Client: How can a small helical protein grip a surface that mixes acidic side chains, aromatic rings and an exposed loop? The target is an Inhibitor I9 domain-containing protein from Aspergillus subgen. Circumdati.

Target: MPVIVYVADREMFRDDDSIFHEILASHGIQKGDYEVELYATFPMLIFDELSDDVISELETIEVVQIERVD

Starting minibinder: MSEELRRRILAKGQLRSSEISLEIYARETGEEERARRIFELFREAQADPKRAEELFAEAYRLASEAKDPEMLRRIVLDAISDFERLMRLMQ

Modelled complex:
Amino acid sequence: MPVIVYVADREMFRDDDSIFHEILASHGIQKGDYEVELYATFPMLIFDELSDDVISELETIEVVQIERVD
Amino acid sequence: MSEELRRRILAKGQLRSSEISLEIYARETGEEERARRIFELFREAQADPKRAEELFAEAYRLASEAKDPEMLRRIVLDAISDFERLMRLMQ
Repeated sequence: MPVIVYVADREMFRDDDSIFHEILASHGIQKGDYEVELYATFPMLIFDELSDDVISELETIEVVQIERVD
Repeated sequence: MSEELRRRILAKGQLRSSEISLEIYARETGEEERARRIFELFREAQADPKRAEELFAEAYRLASEAKDPEMLRRIVLDAISDFERLMRLMQ
């Protein structure tokens, strides 16, 4: 099930050392493992699938919202 | 993922981004009730596209009465454009 991750803070996304990227890296997710749409109002990351554990950790970040696509 | 599915996901995300902008507006200005009503109109339009024109017109009217009407009108206009794109791709 595809998952969309919205990062409503461009600096959070741009900073490779941000907590956002630390969480992804801790689960083995690197740049290039997902599609990024930068031309929307906020960065959108599109995953073919994303585990519930990763989703739960990312949702602790205030500027991150996640939507599952049915 | 097929290109058609990808386009639908992108359009859905663009509309959701407009909804997120509305949430941020509410938080920053304190106009949570106005934002809530506009959000409900966006969701009603998605659930009943035949009424979309009247629902978005009401959203625009509510935006015009806001503390920052220029910003909130822009959010509504962006949502209309995103909605029309999404509906075309889904139906």

Consultant: It has to cover greasy patches while finding partners for the polar groups it buries. At the start, the binder's first helix lies across the target's strands. Binder I9 rests against target P2, I4, I46 and V69, and binder I20 against Y6, F42 and Q65. Binder R6 and K12 form salt bridges with target E35 and E67. All structures and changes in binding here are computed, with none measured. Each variant is compared with the template, the best design up to that point.

Client: What happens with R to S at position 16 of the binder?

Consultant: The modelled interface deteriorates. On helix 1, R16 lies against target Y6 and hydrogen-bonds to Q65, whereas the serine variant has no reliable pose. Serine is probably too short to do either job.

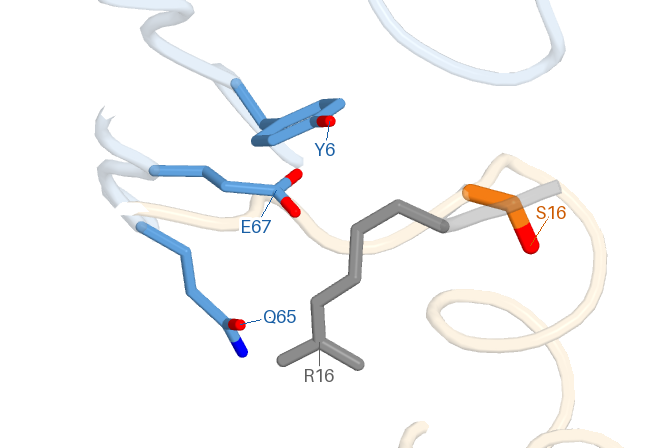
R to S at position 16, overlaid on the earlier pose, with the old side chain gray, the new one orange and target Y6, Q65 and E67 blue. In every panel, a dashed line is a polar contact in that particular model; a bond that most other predictions lack is treated as absent in the text.

Client: And D to E at position 78?

Consultant: The modelled interface is essentially unchanged, and the template stays. This helix 4 aspartate has no consistent target contact here, and the glutamate variant's placement is too uncertain to interpret.

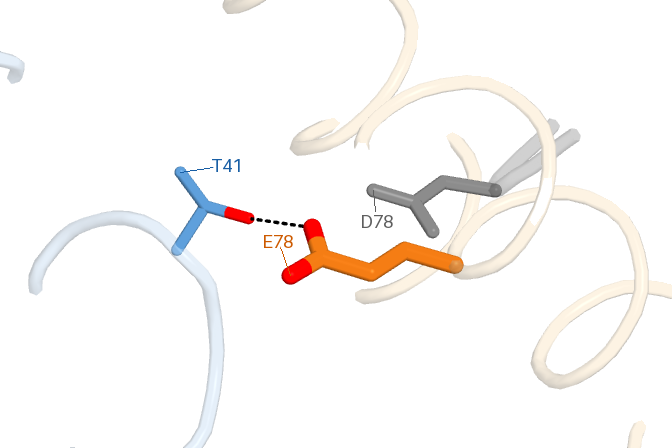
D to E at position 78, with target T41.

Client: What about G to N at position 13?

Consultant: That mutation makes the modelled interface deteriorate. Binder G13 grazes target I4, Y6 and M44, and with asparagine no dependable pose emerges. Helix 1 may sit too close to the target here to accommodate a polar side chain.

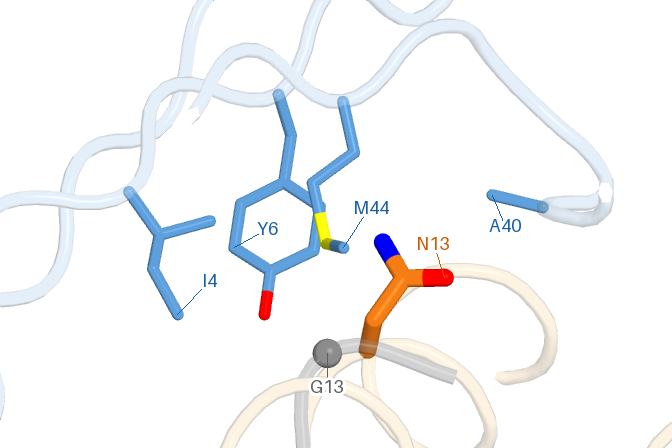
G to N at position 13, with target I4, Y6, A40 and M44.

Client: How does S to G at position 17 fare?

Consultant: The modelled interface holds level, so serine stays. On helix 1, S17 brushes target Y6, A40, T41, F42 and M44; glycine brushes only F42. The pose shifts, pairing binder R6 with target E37 and bringing Q14 and D82 against Y39. Meanwhile binder L10 leaves I46, and E23 loses its hydrogen bond to Q65. The gains and losses may cancel.

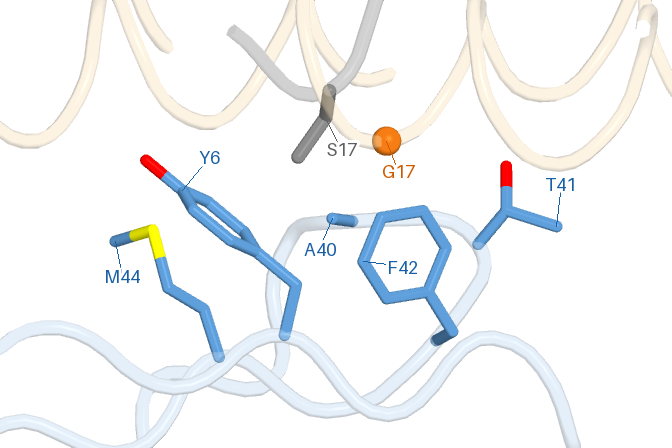
S to G at position 17, with target Y6, A40, T41, F42 and M44.

Client: What does F to L at position 39 of the binder do?

Consultant: It leaves the modelled interface much as it is, and is not kept. Neither side chain at this helix 2 position makes lasting contact with the target.

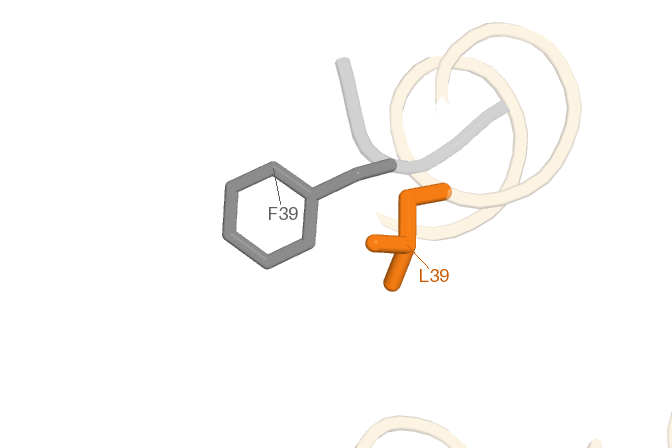
F to L at position 39, with no target residue near enough to show.

Client: And Q to N at position 14?

Consultant: The modelled interface improves, and this variant becomes the template. Glutamine on helix 1 only skims target A40 and M44, while asparagine makes a backbone hydrogen bond with Y39. The shorter amide may let the target's loop settle closer. Binder D78 and D82 now meet A40 and Y39 respectively, and R16 gains a salt bridge to E67, although the L10 contact with I46 and the E23 bond to Q65 disappear.

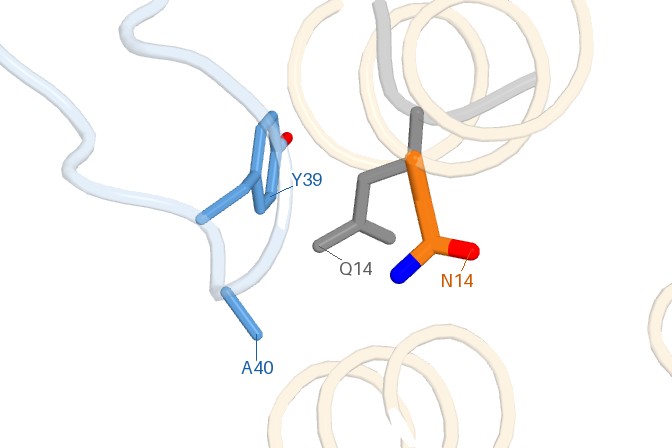
Q to N at position 14, with target Y39 and A40.

Client: What about D to E at position 78 on this template?

Consultant: Here the modelled interface deteriorates. Binder D78 now rests on target A40, and the glutamate variant cannot be placed with confidence. An extra methylene plausibly matters once this position touches the loop.

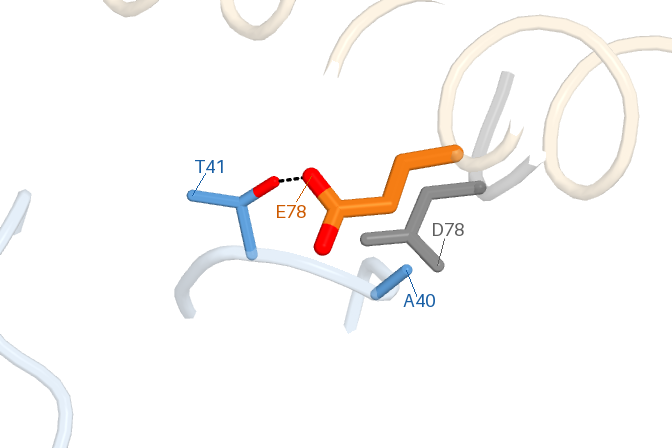
D to E at position 78, with target A40 and T41.

Client: Does A to N at position 79 change anything?

Consultant: The modelled interface stays about the same, so alanine remains. It makes no regular target contact from helix 4, and asparagine merely grazes target T41, apparently too lightly to help.

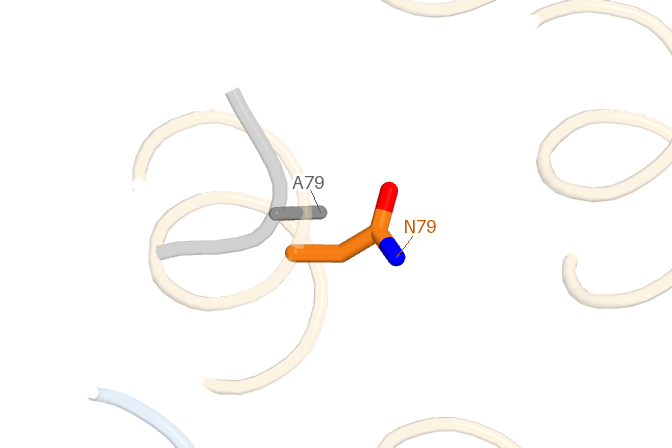
A to N at position 79, with no target residue close enough to draw.

Client: And S to A at position 17?

Consultant: There is no real change in the modelled interface, and the template stands. Serine's hydrogen bond to target T41 gives way to alanine packing against T41 and F42. A small nonpolar contact seems to be worth about as much as the hydroxyl.

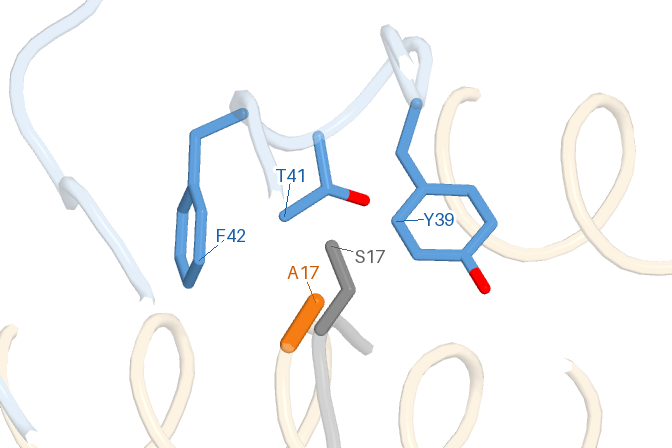
S to A at position 17, with target Y39, T41 and F42.

Client: What comes of D to K at position 78?

Consultant: The modelled interface deteriorates sharply. Aspartate sits against target A40, but the lysine variant finds no trustworthy pose. The mutation both lengthens the side chain and reverses its charge, and either could be responsible.

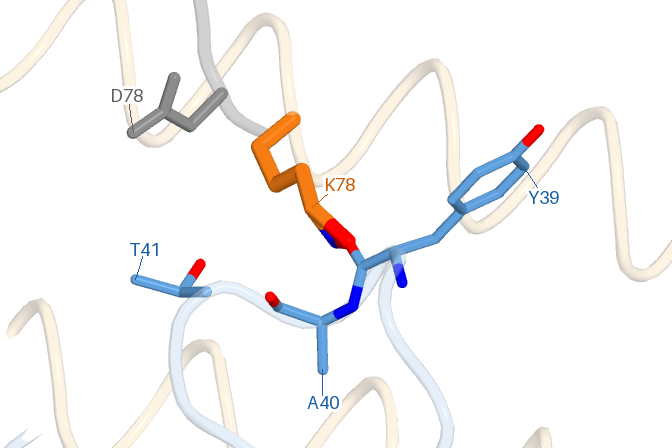
D to K at position 78, with target Y39, A40 and T41.

Client: How about M to R at position 87?

Consultant: With arginine the modelled interface improves, giving a new template that carries N14 and R87. Neither methionine nor arginine touches the target consistently from this spot on helix 4, so the contacts do not explain the gain.

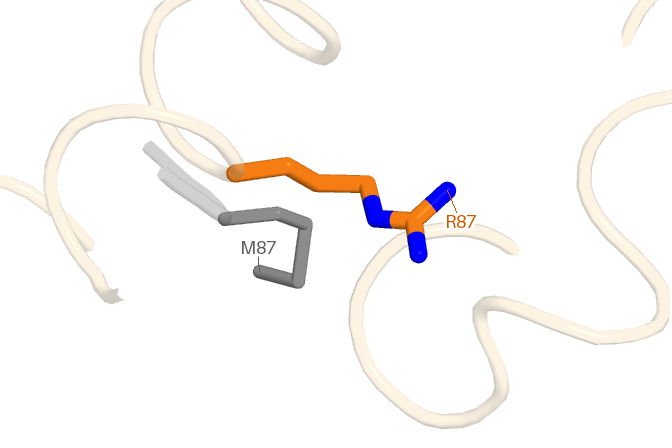
M to R at position 87, with no target residue within drawing range.

Client: With R87 present, what does D to E at position 78 do?

Consultant: It causes the modelled interface to deteriorate. Aspartate fits against target A40 and T41, while glutamate keeps only A40. Binder S17 also loses its hydrogen bond to T41, and D82 loses its bonds to that residue's backbone and side chain. The longer acid appears to disturb how its neighbours hold the loop.

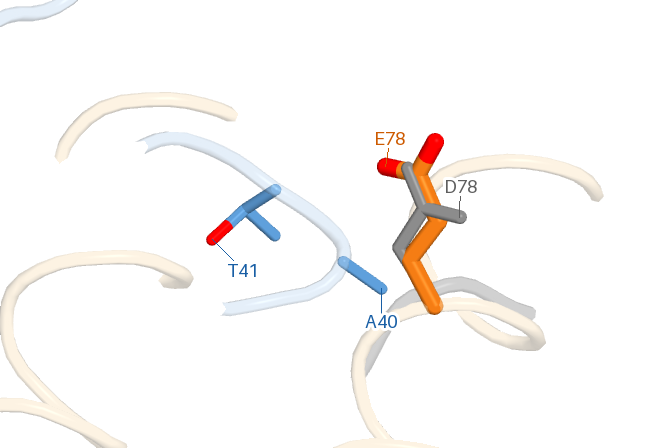
D to E at position 78, with target A40 and T41.

Client: And D to W at position 82?

Consultant: The modelled interface deteriorates. From helix 4, D82 lies against target Y39 and A40 and hydrogen-bonds to the A40 and T41 backbone and the T41 side chain. Tryptophan spreads over E37, Y39, A40 and M44, bonding to the Y39 backbone instead. Binder L10 and N14 lose their backbone bonds with Y39. New contacts from binder I9, K12 and R85 do not compensate, which suggests that the loop's hydrogen bonds matter more than broader coverage.

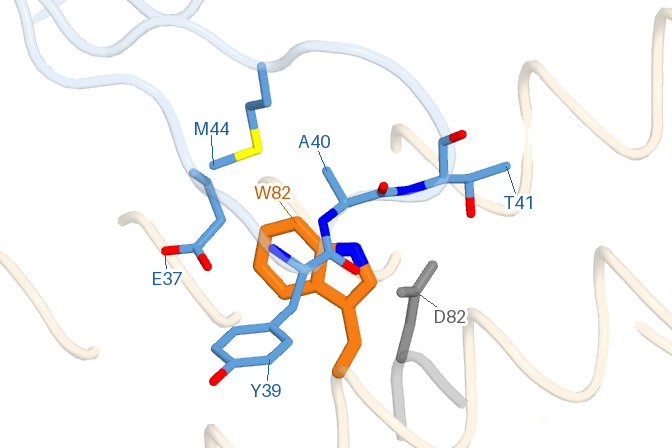
D to W at position 82, with target E37, Y39, A40, T41 and M44.

Client: What about S to V at position 17?

Consultant: The modelled interface improves greatly, and V17 joins N14 and R87 in the template. Serine offers a hydrogen bond to target T41, whereas valine nestles among Y6, Y39, T41 and F42. Its branched, nonpolar side chain probably fills an aromatic-lined hollow that glycine, alanine and serine leave partly empty.

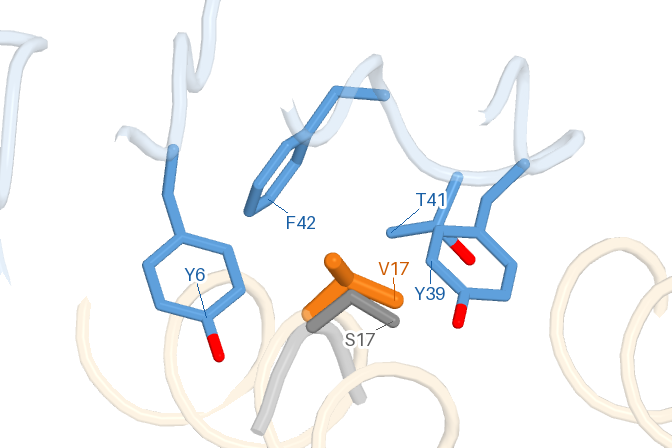
S to V at position 17, with target Y6, Y39, T41 and F42.

Client: How does D to N at position 82 turn out?

Consultant: The modelled interface deteriorates markedly. Asparagine keeps the contact with target Y39 and the hydrogen bonds to the A40 backbone and T41 side chain, but loses the T41 backbone bond and the packing on A40. Aspartate accepts hydrogen bonds through both carboxylate oxygens, so swapping one for a donor group likely spoils the match. Losing the charge may also contribute.

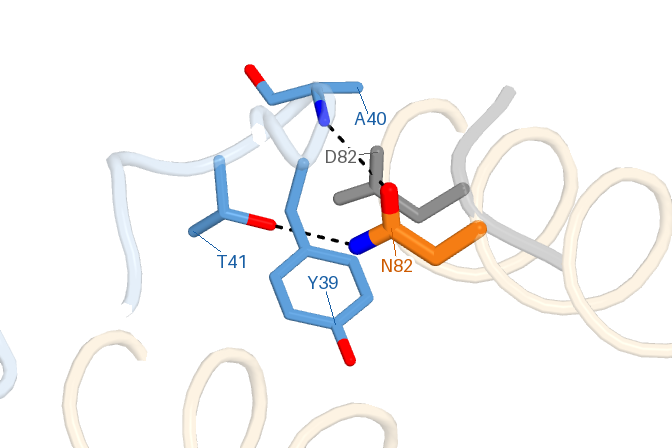
D to N at position 82, with target Y39, A40 and T41.

Client: And V to N at position 17?

Consultant: By a wide margin, the modelled interface deteriorates. Asparagine still touches target Y39 and F42, and hydrogen-bonds to T41 and the F42 backbone. But valine's packing on Y6 and T41 is gone, as is binder N14's backbone bond with Y39. Polar bonds seem a poor substitute for nonpolar filling in this hollow.

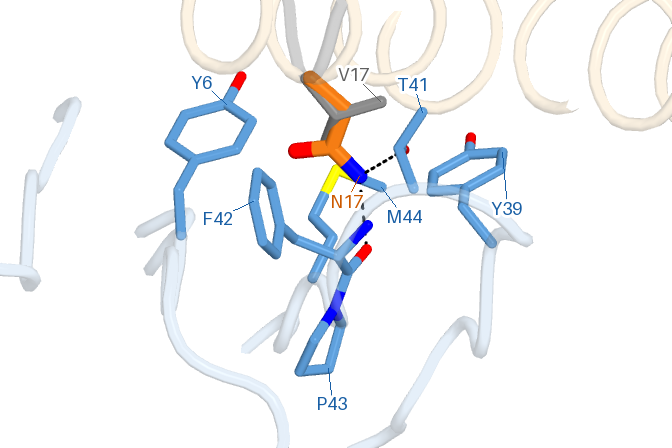
V to N at position 17, with target Y6, Y39, T41, F42, P43 and M44.

Client: What happens with D to R at position 78?

Consultant: The modelled interface deteriorates severely. In this template, binder D78 forms a salt bridge with target R10 while resting on A40 and T41. Arginine gives these up, reaching Y39 and the L38 backbone instead. Binder L10 and N14 lose their backbone bonds with Y39 and M1 leaves P2, though I9 and K12 gain packing. A long, positive side chain probably suits neither the space by the loop nor the charge of target R10.

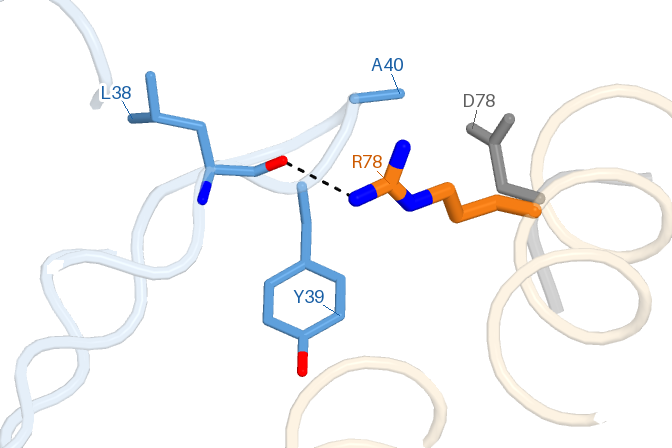
R replacing D at position 78, with the old binder overlaid on the new pose, beside target L38, Y39 and A40.

Client: Which design comes out best overall?

Consultant: The one with Q to N at position 14, S to V at position 17 and M to R at position 87. Its modelled interface improves greatly over the start, and its pose is predicted with confidence.

Final design: MSEELRRRILAKGNLRVSEISLEIYARETGEEERARRIFELFREAQADPKRAEELFAEAYRLASEAKDPEMLRRIVLDAISDFERLRRLMQ

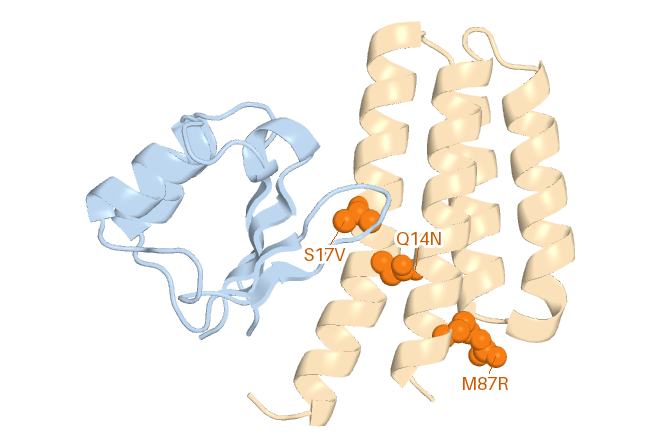
The whole final complex, with the target pale blue, the binder pale orange and the side chains that differ from the start as orange spheres.

Client: So what does this target want from a binder?

Consultant: The predictions favor nonpolar packing from helix 1, with binder I9 on target I4, I46 and V69, I20 on Y6 and F42, and especially a compact, branched V17 among the aromatic rings. They favor glycine over asparagine at position 13, and a long arginine at 16 to reach Y6, Q65 and E67. Binder R6, K12 and R85 pair with target E35, E67 and E37, though none is mutated to test its worth. R87 helps for reasons that remain unclear.

At the target's loop, the predictions favor short polar side chains: binder N14 at Y39, D82 bonding to A40 and T41, and D78 beside them, paired with target R10. Avoid longer or positive residues at 78, an amide or bulky ring at 82, serine at 16, and trading the valine at 17 for a polar group.